# Nanobody recognition of a gamma-butyrobetaine hydroxylase-like domain

A site built largely from loops poses a mixed chemical problem. Exposed backbone, acidic side chains and hydrophobic patches lie close together, and a binder has to make up for the water it displaces from the polar groups. The target here, a gamma-butyrobetaine hydroxylase-like N-terminal domain-containing protein from the Terrabacteria group, presented such a site to a 119-residue nanobody. All structures and binding effects described here were predicted by computer, and none was measured.

Target sequence: MADVFHRPTGWRILAERRVFEMTWDDAQVSEYAWEPFRRACPCAYCAGEGAYKGNVSADTTFTEKQTELKEVYAVGRYGLTPEWDDGHDTGIYTFKMLRRAAGLE

Starting nanobody: EVQLVESGGGLVKPGGSLRLSCAASGFTFSDHPMYWFRQAPGKEREFVSAISRGGYTDYADSVKGRFTISRDNAKNSLYLQMNSLRAEDTAVYYCVTSTADDDKTKYYWGQGTLVTVSS

Predicted starting complex, target first:
């Protein structure tokens, strides 16, 4: 399939609403509530890899620090890594993943 | 192209120590999480440890307190210090990284280094 690849034009941490907001090059806007955003972490520890199941599921109870979004960093030109207040910053969320999660793909 | 080359495996007695190294090339090492996985004979690959770009670490319960992951970004190197080794730690140990490609997260695996813990 030939994919139309969209890139963010910016993002914001909206702490009062506990939301991460992204704006995109097709003028779409998406929002990610912090706790579901953390639960979706794709790193091998959280989500697993291969036969390893990972440590985060729908039933996982997070501490406050684990769901406090501190900072977000770009990774290459295709993704981003959130840093949480507990120090966790191993997840690389691709822009395609983020658009799908928001229903924009 | 991403290359990961492990070294430092060998034969060690129970209670002993080994230090594994992984030389990385073909990507910006300091920007990516690094992992150790292992595969014991007849078993599936299993998570051992992770270290993030910023130095945050995670460990499998079975190794916590005995193994220490570290990285040296200046040398593009990942390490695993393994202390108090047990027979059940016998496995091929793999250096692993993930990257963000155009549209997906990809995992790259080294060839592995064998650790045998035996009397």
């Amino acid at each position: 399939m030939a994919d139309v690849f969209h890139r963010p034009t910016g993002w914001r941490i909206l702490a009062e609403r506990r939301v991460f907001e992204m704006t995109w090059d097709d003028a779409q806007v998406s929002e990610y509530a912090w706790e579901p955003f953390r639960r979706a972490c794709p790193c091998a520890y959280c989500a697993g890899e291969g036969a390893y199941k990972g440590n985060v599921s729908a039933d996982t109870t997070f501490t406050e620090k684990q769901t406090e979004l501190k900072e977000v960093y770009a990774v290459g030109r295709y993704g981003l890594t959130p840093e949480w207040d507990d120090g966790h910053d191993t997840g690389i969320y691709t822009f395609k993943m983020l658009r799908r999660a928001a229903g924009l793909e | 192209e991403v290359q990961l080359v492990e070294s430092g495996g060998g034969l060690v007695k129970p209670g002993g120590s080994l230090r594994l190294s992984c030389a990385a090339s073909g990507f910006t090492f300091s920007d990516h999480p690094m992992y150790w996985f292992r595969q014991a004979p007849g078993k599936e690959r299993e998570f051992v440890s992770a270290i993030s770009r910023g130095g945050y670490t995670d460990y499998a319960d079975s190794v916590k307190g005995r193994f220490t992951i570290s990285r040296d970004n200046a040398k593009n190197s990942l390490y695993l210090q393994m202390n108090s080794l047990r027979a059940e730690d016998t496995a091929v140990y793999y250096c692993v990284t993930s990257t963000a490609d155009d549209d997906k997260t990809k995992y790259y695996w080294g060839q592995g280094t064998l650790v045998t813990v035996s009397s």

Each variant made one substitution in the working design, the best sequence up to that point, and was compared with it. Residues are numbered sequentially, not by an antibody scheme.

## CDR2 and CDR3 against the target's loops

Y56W enlarged a CDR2 tyrosine that lay against target D86, G87 and H88. The variant came out behind in the prediction. Its complex could not be modelled reliably, but the indole may have been too bulky for this loop.

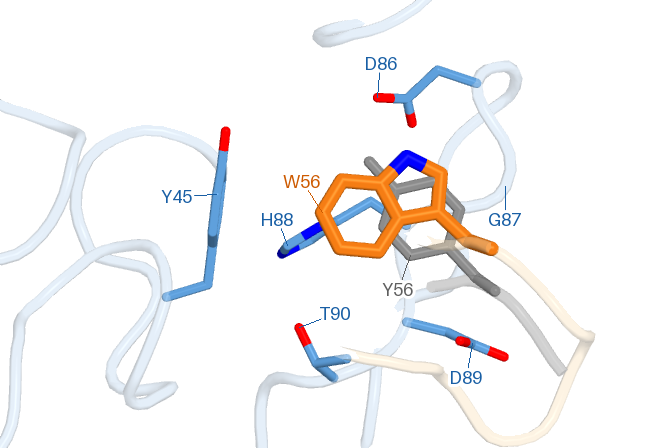
Y56W near target D86, G87 and H88, with the old side chain gray, the new one orange and target residues blue. Here and below, any dashes link polar atoms that lie close in one sampled model; only those that persist from model to model count as bonds in the text.

In CDR3, Y107D replaced a tyrosine that hydrogen-bonded to the backbone of target P42 and A44 and rested against A44 and E49. It was predicted to impair binding severely, and no dependable geometry emerged. Aspartate probably could not replace the hydroxyl or the ring, and it would have brought negative charge toward target E49.

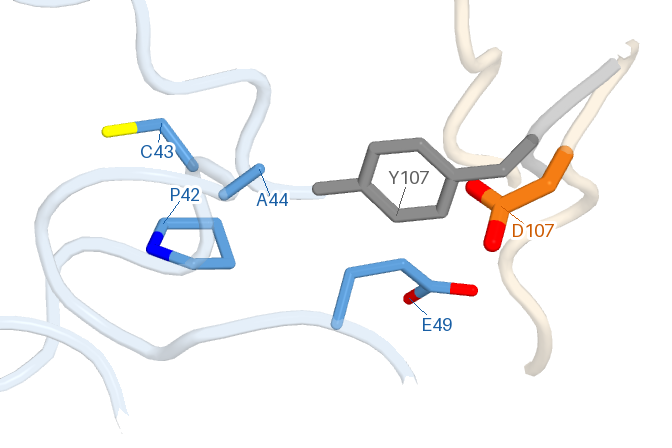
Y107D beside target P42, A44 and E49.

G54A added a methyl group to a CDR2 glycine that only grazed target D89. The prediction put it behind the working design and left its placement uncertain. The methyl may have cost the loop some freedom while offering the nearby carboxylate nothing in return.

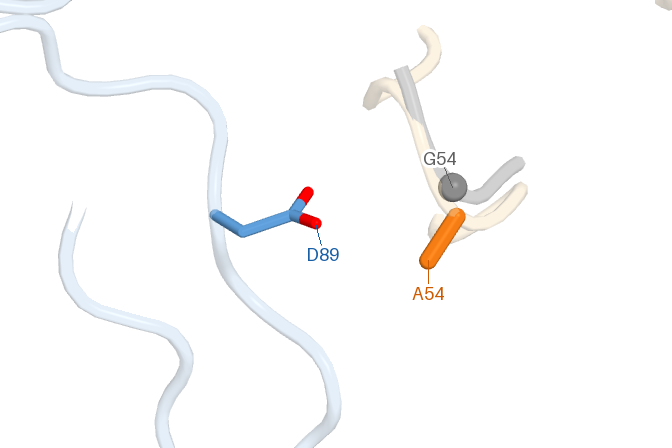
G54A next to target D89.

Y56R put a long, positive side chain where the binder's tyrosine had met target D86, G87 and H88. Predicted binding suffered, and the model settled on no clear arrangement. A nearby acid was evidently not enough, perhaps because arginine, like tryptophan, reached too far for this position.

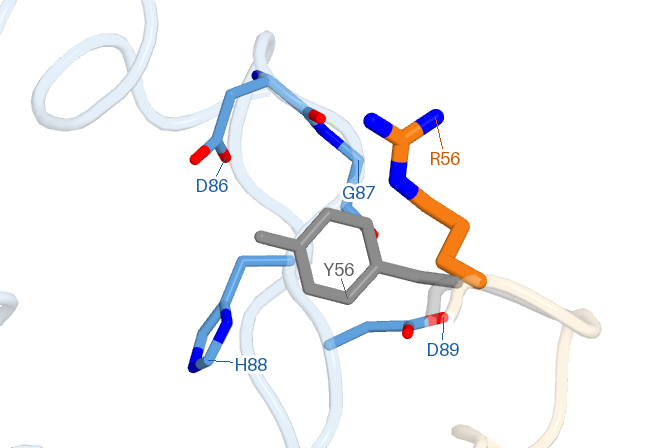
Y56R along the target loop from D86 to D89.

## Around target A44 and I92

Y35M removed a CDR1 tyrosine that both touched target A44 and hydrogen-bonded to its backbone. This variant fell behind in the prediction, without a trustworthy model of its contacts. Losing the hydrogen bond was a likely cause, since methionine has no side-chain donor.

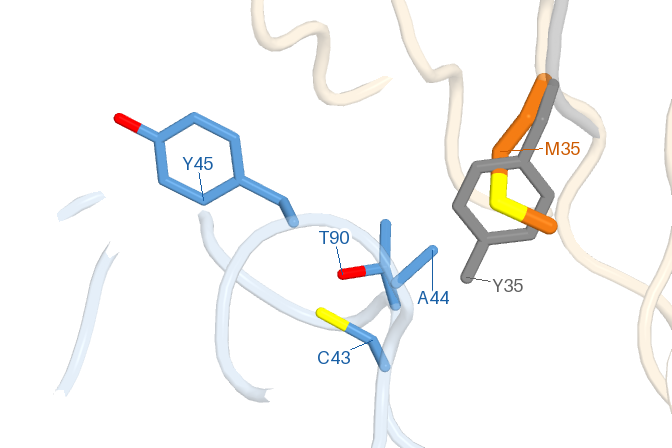
Y35M with target C43, A44 and Y45.

R53Q neutralized a CDR2 arginine in marginal contact with target Y73, A74 and D89. The substitution was predicted to impair binding, and the complex was poorly defined. Such light contacts did not explain the result, although longer-range attraction to target D89 may have mattered.

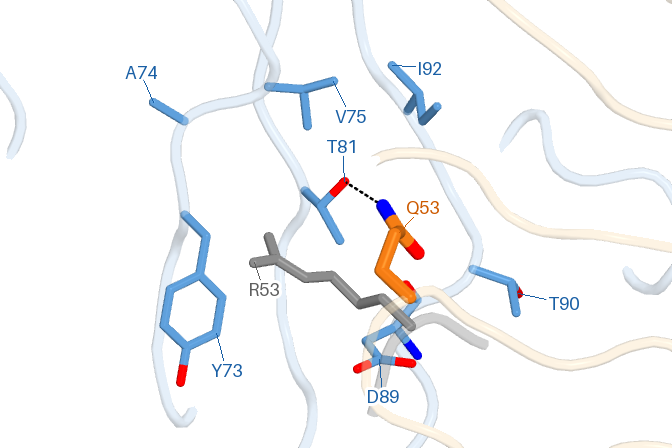
R53Q near target Y73, A74 and D89.

S98Y placed a ring where a CDR3 serine had just brushed target I92. It came out behind in the prediction and could not be positioned with confidence. There may have been too little room for tyrosine, even beside a hydrophobic partner.

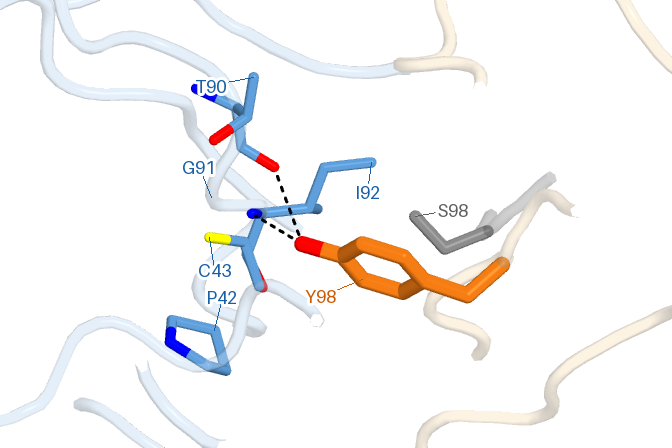
S98Y among target P42, T90 and I92.

## CDR2 beside target G87 and Y45

Y56N exchanged the binder's ring over target D86, G87 and H88 for a small amide. Predicted binding was essentially unchanged, and the tyrosine was kept. Asparagine touched only target G87, and binder D102 lost its contact with target Y78. The ring thus seemed dispensable, with the position tolerating a smaller residue better than a bulkier or longer one.

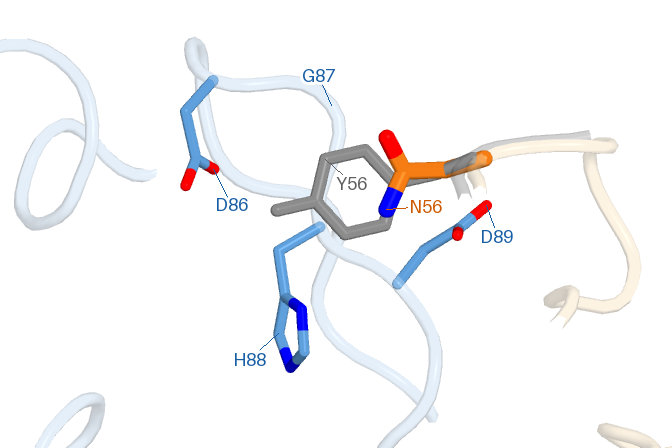
Y56N facing target D86, G87 and H88.

D58V made a hydrophobic residue of the CDR2 aspartate lying against target Y45. The variant came out level in the prediction and was not adopted. Valine kept that contact, while binder D102 again parted from target Y78. The aspartate's charge apparently contributed little.

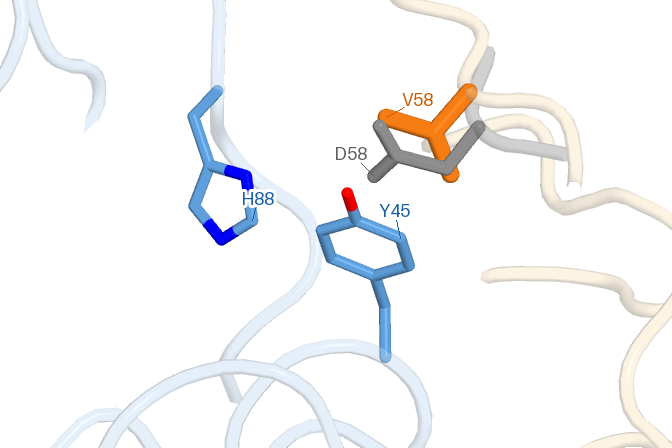
D58V beside target Y45 and H88.

## The A44 backbone and the charged contacts

Y35L substituted a branched hydrocarbon for the binder tyrosine bonded to the backbone of target A44. It was predicted to impair binding and gave no reliable complex. As with methionine, hydrophobic bulk seemed a poor replacement for a hydroxyl held out on a ring.

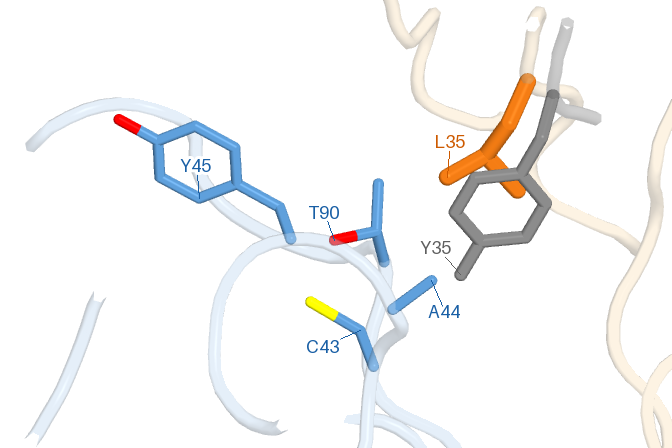
Y35L near target A44 and Y45.

D103S removed the charge from a CDR3 aspartate that lay against target K96. The prediction placed the variant behind, with its contacts unresolved. Although the original pair was not modelled as a salt bridge, its opposite charges may have helped.

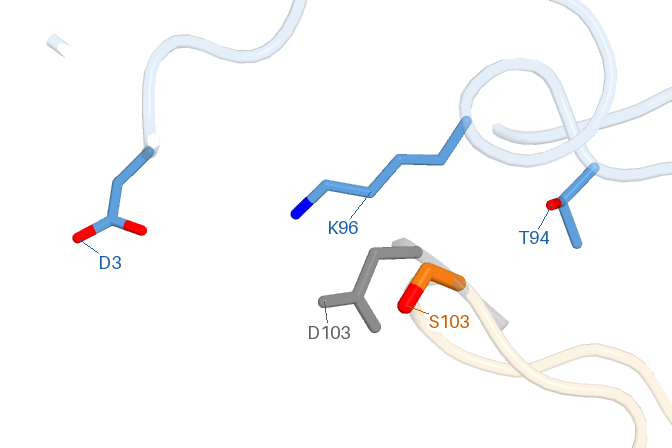
D103S with target T94 and K96.

Y35V put a short, beta-branched residue in place of the CDR1 tyrosine that reached target A44 and its backbone. This variant came out far behind in the prediction, and no convincing fit was found. Valine presumably gave up the hydrogen bond and also filled less space than leucine or methionine.

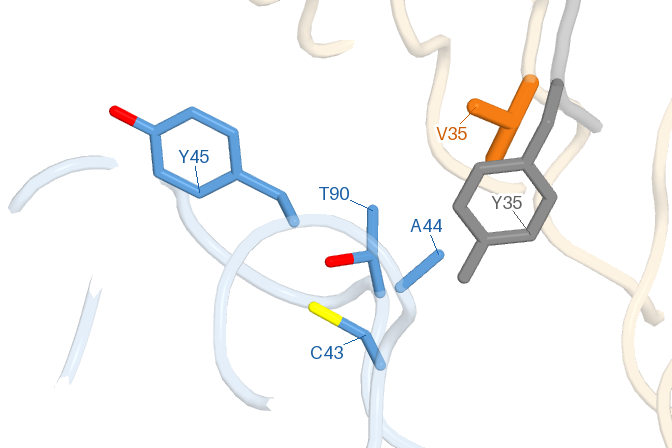
Y35V opposite target C43, A44 and Y45.

S52Q lengthened a CDR2 serine that hydrogen-bonded to target D89 and sat against D89 and T90. Binding was predicted to weaken, and the nanobody's orientation became uncertain. Glutamine can also donate hydrogen bonds, but it was probably too long for a partner so close.

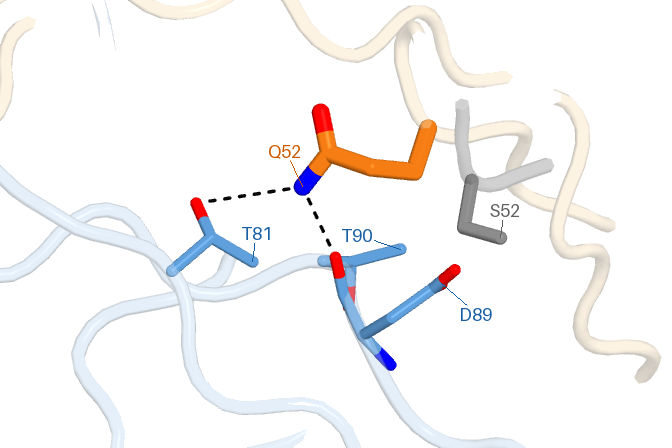
S52Q beside target D89 and T90.

## CDR1 and CDR2 across the hydrophobic and acidic patches

H32M replaced a CDR1 histidine that scarcely reached target V75 and I92. The variant came out ahead in the prediction and became the working design. Methionine settled against target I92, suggesting that a less polar side chain made better use of this hydrophobic patch.

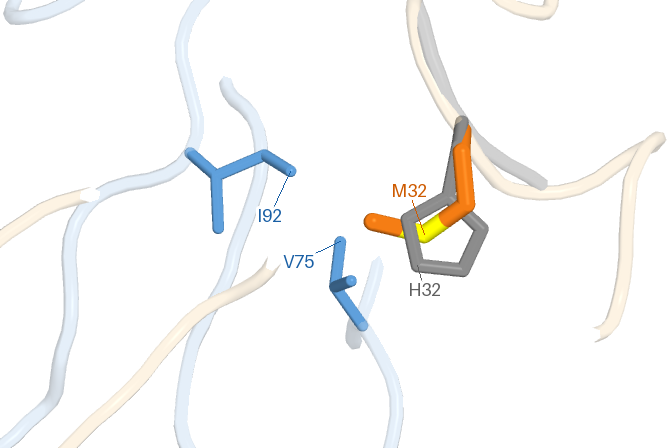
H32M near target V75 and I92.

On that background, G54R installed arginine at the CDR2 glycine that had skimmed target D89. It was predicted to improve binding greatly, making H32M+G54R the working design. The arginine lay against target Y73 and D89 and formed a salt bridge with D89. Unlike alanine, it had the reach and charge to engage the acid, which probably outweighed any cost of losing glycine.

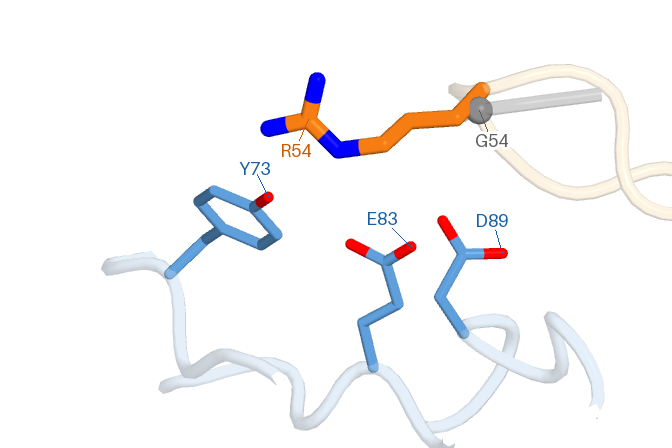
G54R with target Y73, E83 and D89.

M32Y brought an aromatic ring to the binder position where methionine touched target I92. The prediction put this variant ahead, and it was carried forward. Tyrosine contacted both V75 and I92 of the target, and binder T105 regained a hydrogen bond to the I92 backbone that had been present in the starting model. The broad ring likely covered the patch more fully than methionine or histidine.

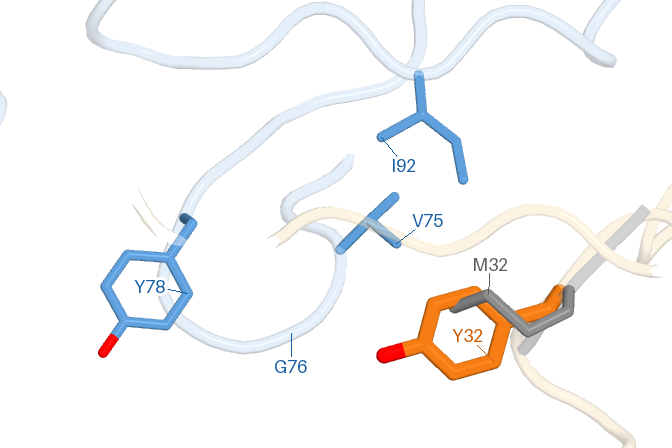
M32Y near target V75, Y78 and I92.

Y35K offered a flexible amine in place of the CDR1 tyrosine hydrogen-bonded to target A44. Predicted binding fell sharply, so the tyrosine stayed. Lysine still touched A44 but made no hydrogen bond to it. In the framework, binder R45 gained a backbone-to-backbone hydrogen bond with target A51, and binder F47 and A60 met target A44 and Y52, respectively. Meanwhile, binder Y32 and T105 lost their packing and hydrogen bond with target I92, and binder F37 left target A44. These shifts suggested that the tyrosine had helped to seat the whole nanobody.

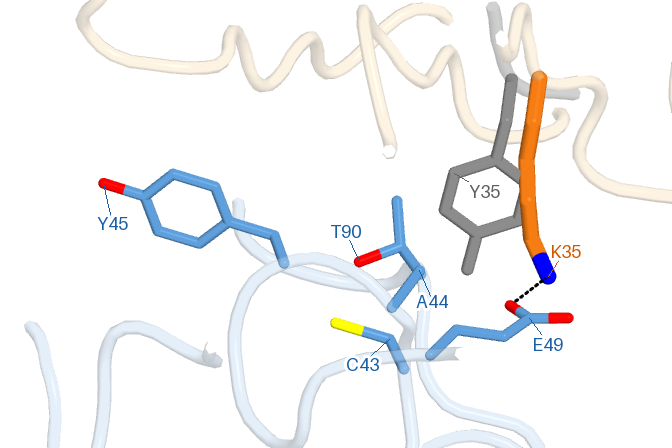
Y35K beside target A44, Y45 and E49.

## The assembled interface

The best design was H32Y+G54R relative to the start. It came out far ahead of the starting nanobody in the prediction, with a confidently modelled interface. In this model binder R54 still touched target D89 but formed its salt bridge with target E83, so its exact acidic partner remained uncertain.

Final nanobody: EVQLVESGGGLVKPGGSLRLSCAASGFTFSDYPMYWFRQAPGKEREFVSAISRRGYTDYADSVKGRFTISRDNAKNSLYLQMNSLRAEDTAVYYCVTSTADDDKTKYYWGQGTLVTVSS

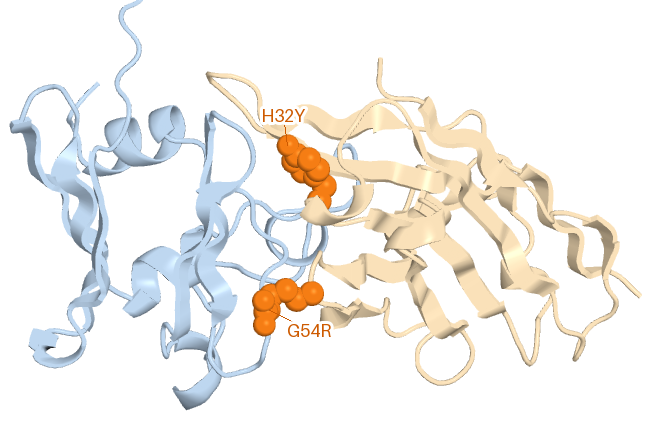
The whole final complex, with the target pale blue, the binder pale orange and the H32Y and G54R side chains as orange spheres.

The predictions favored a binder with tyrosines at 35 and 107, hydrogen-bonded to the target backbone around A44. They also favored a broad aromatic residue at binder position 32 over target V75 and I92, and arginine at 54 within reach of target E83 and D89. The binder's small serines at 52 and 98 and its charged R53 and D103 were each preferred to the one alternative tried. Position 56 accepted asparagine and position 58 valine, without predicted gain.

The changes to avoid, by the same predictions, were replacing either backbone-binding tyrosine, enlarging binder residues 52, 56 or 98, neutralizing 53 or 103, and putting alanine at 54. Added positive charge was favored only where it found a partner: arginine was predicted to improve binding at 54 and to impair it just two residues along the same loop.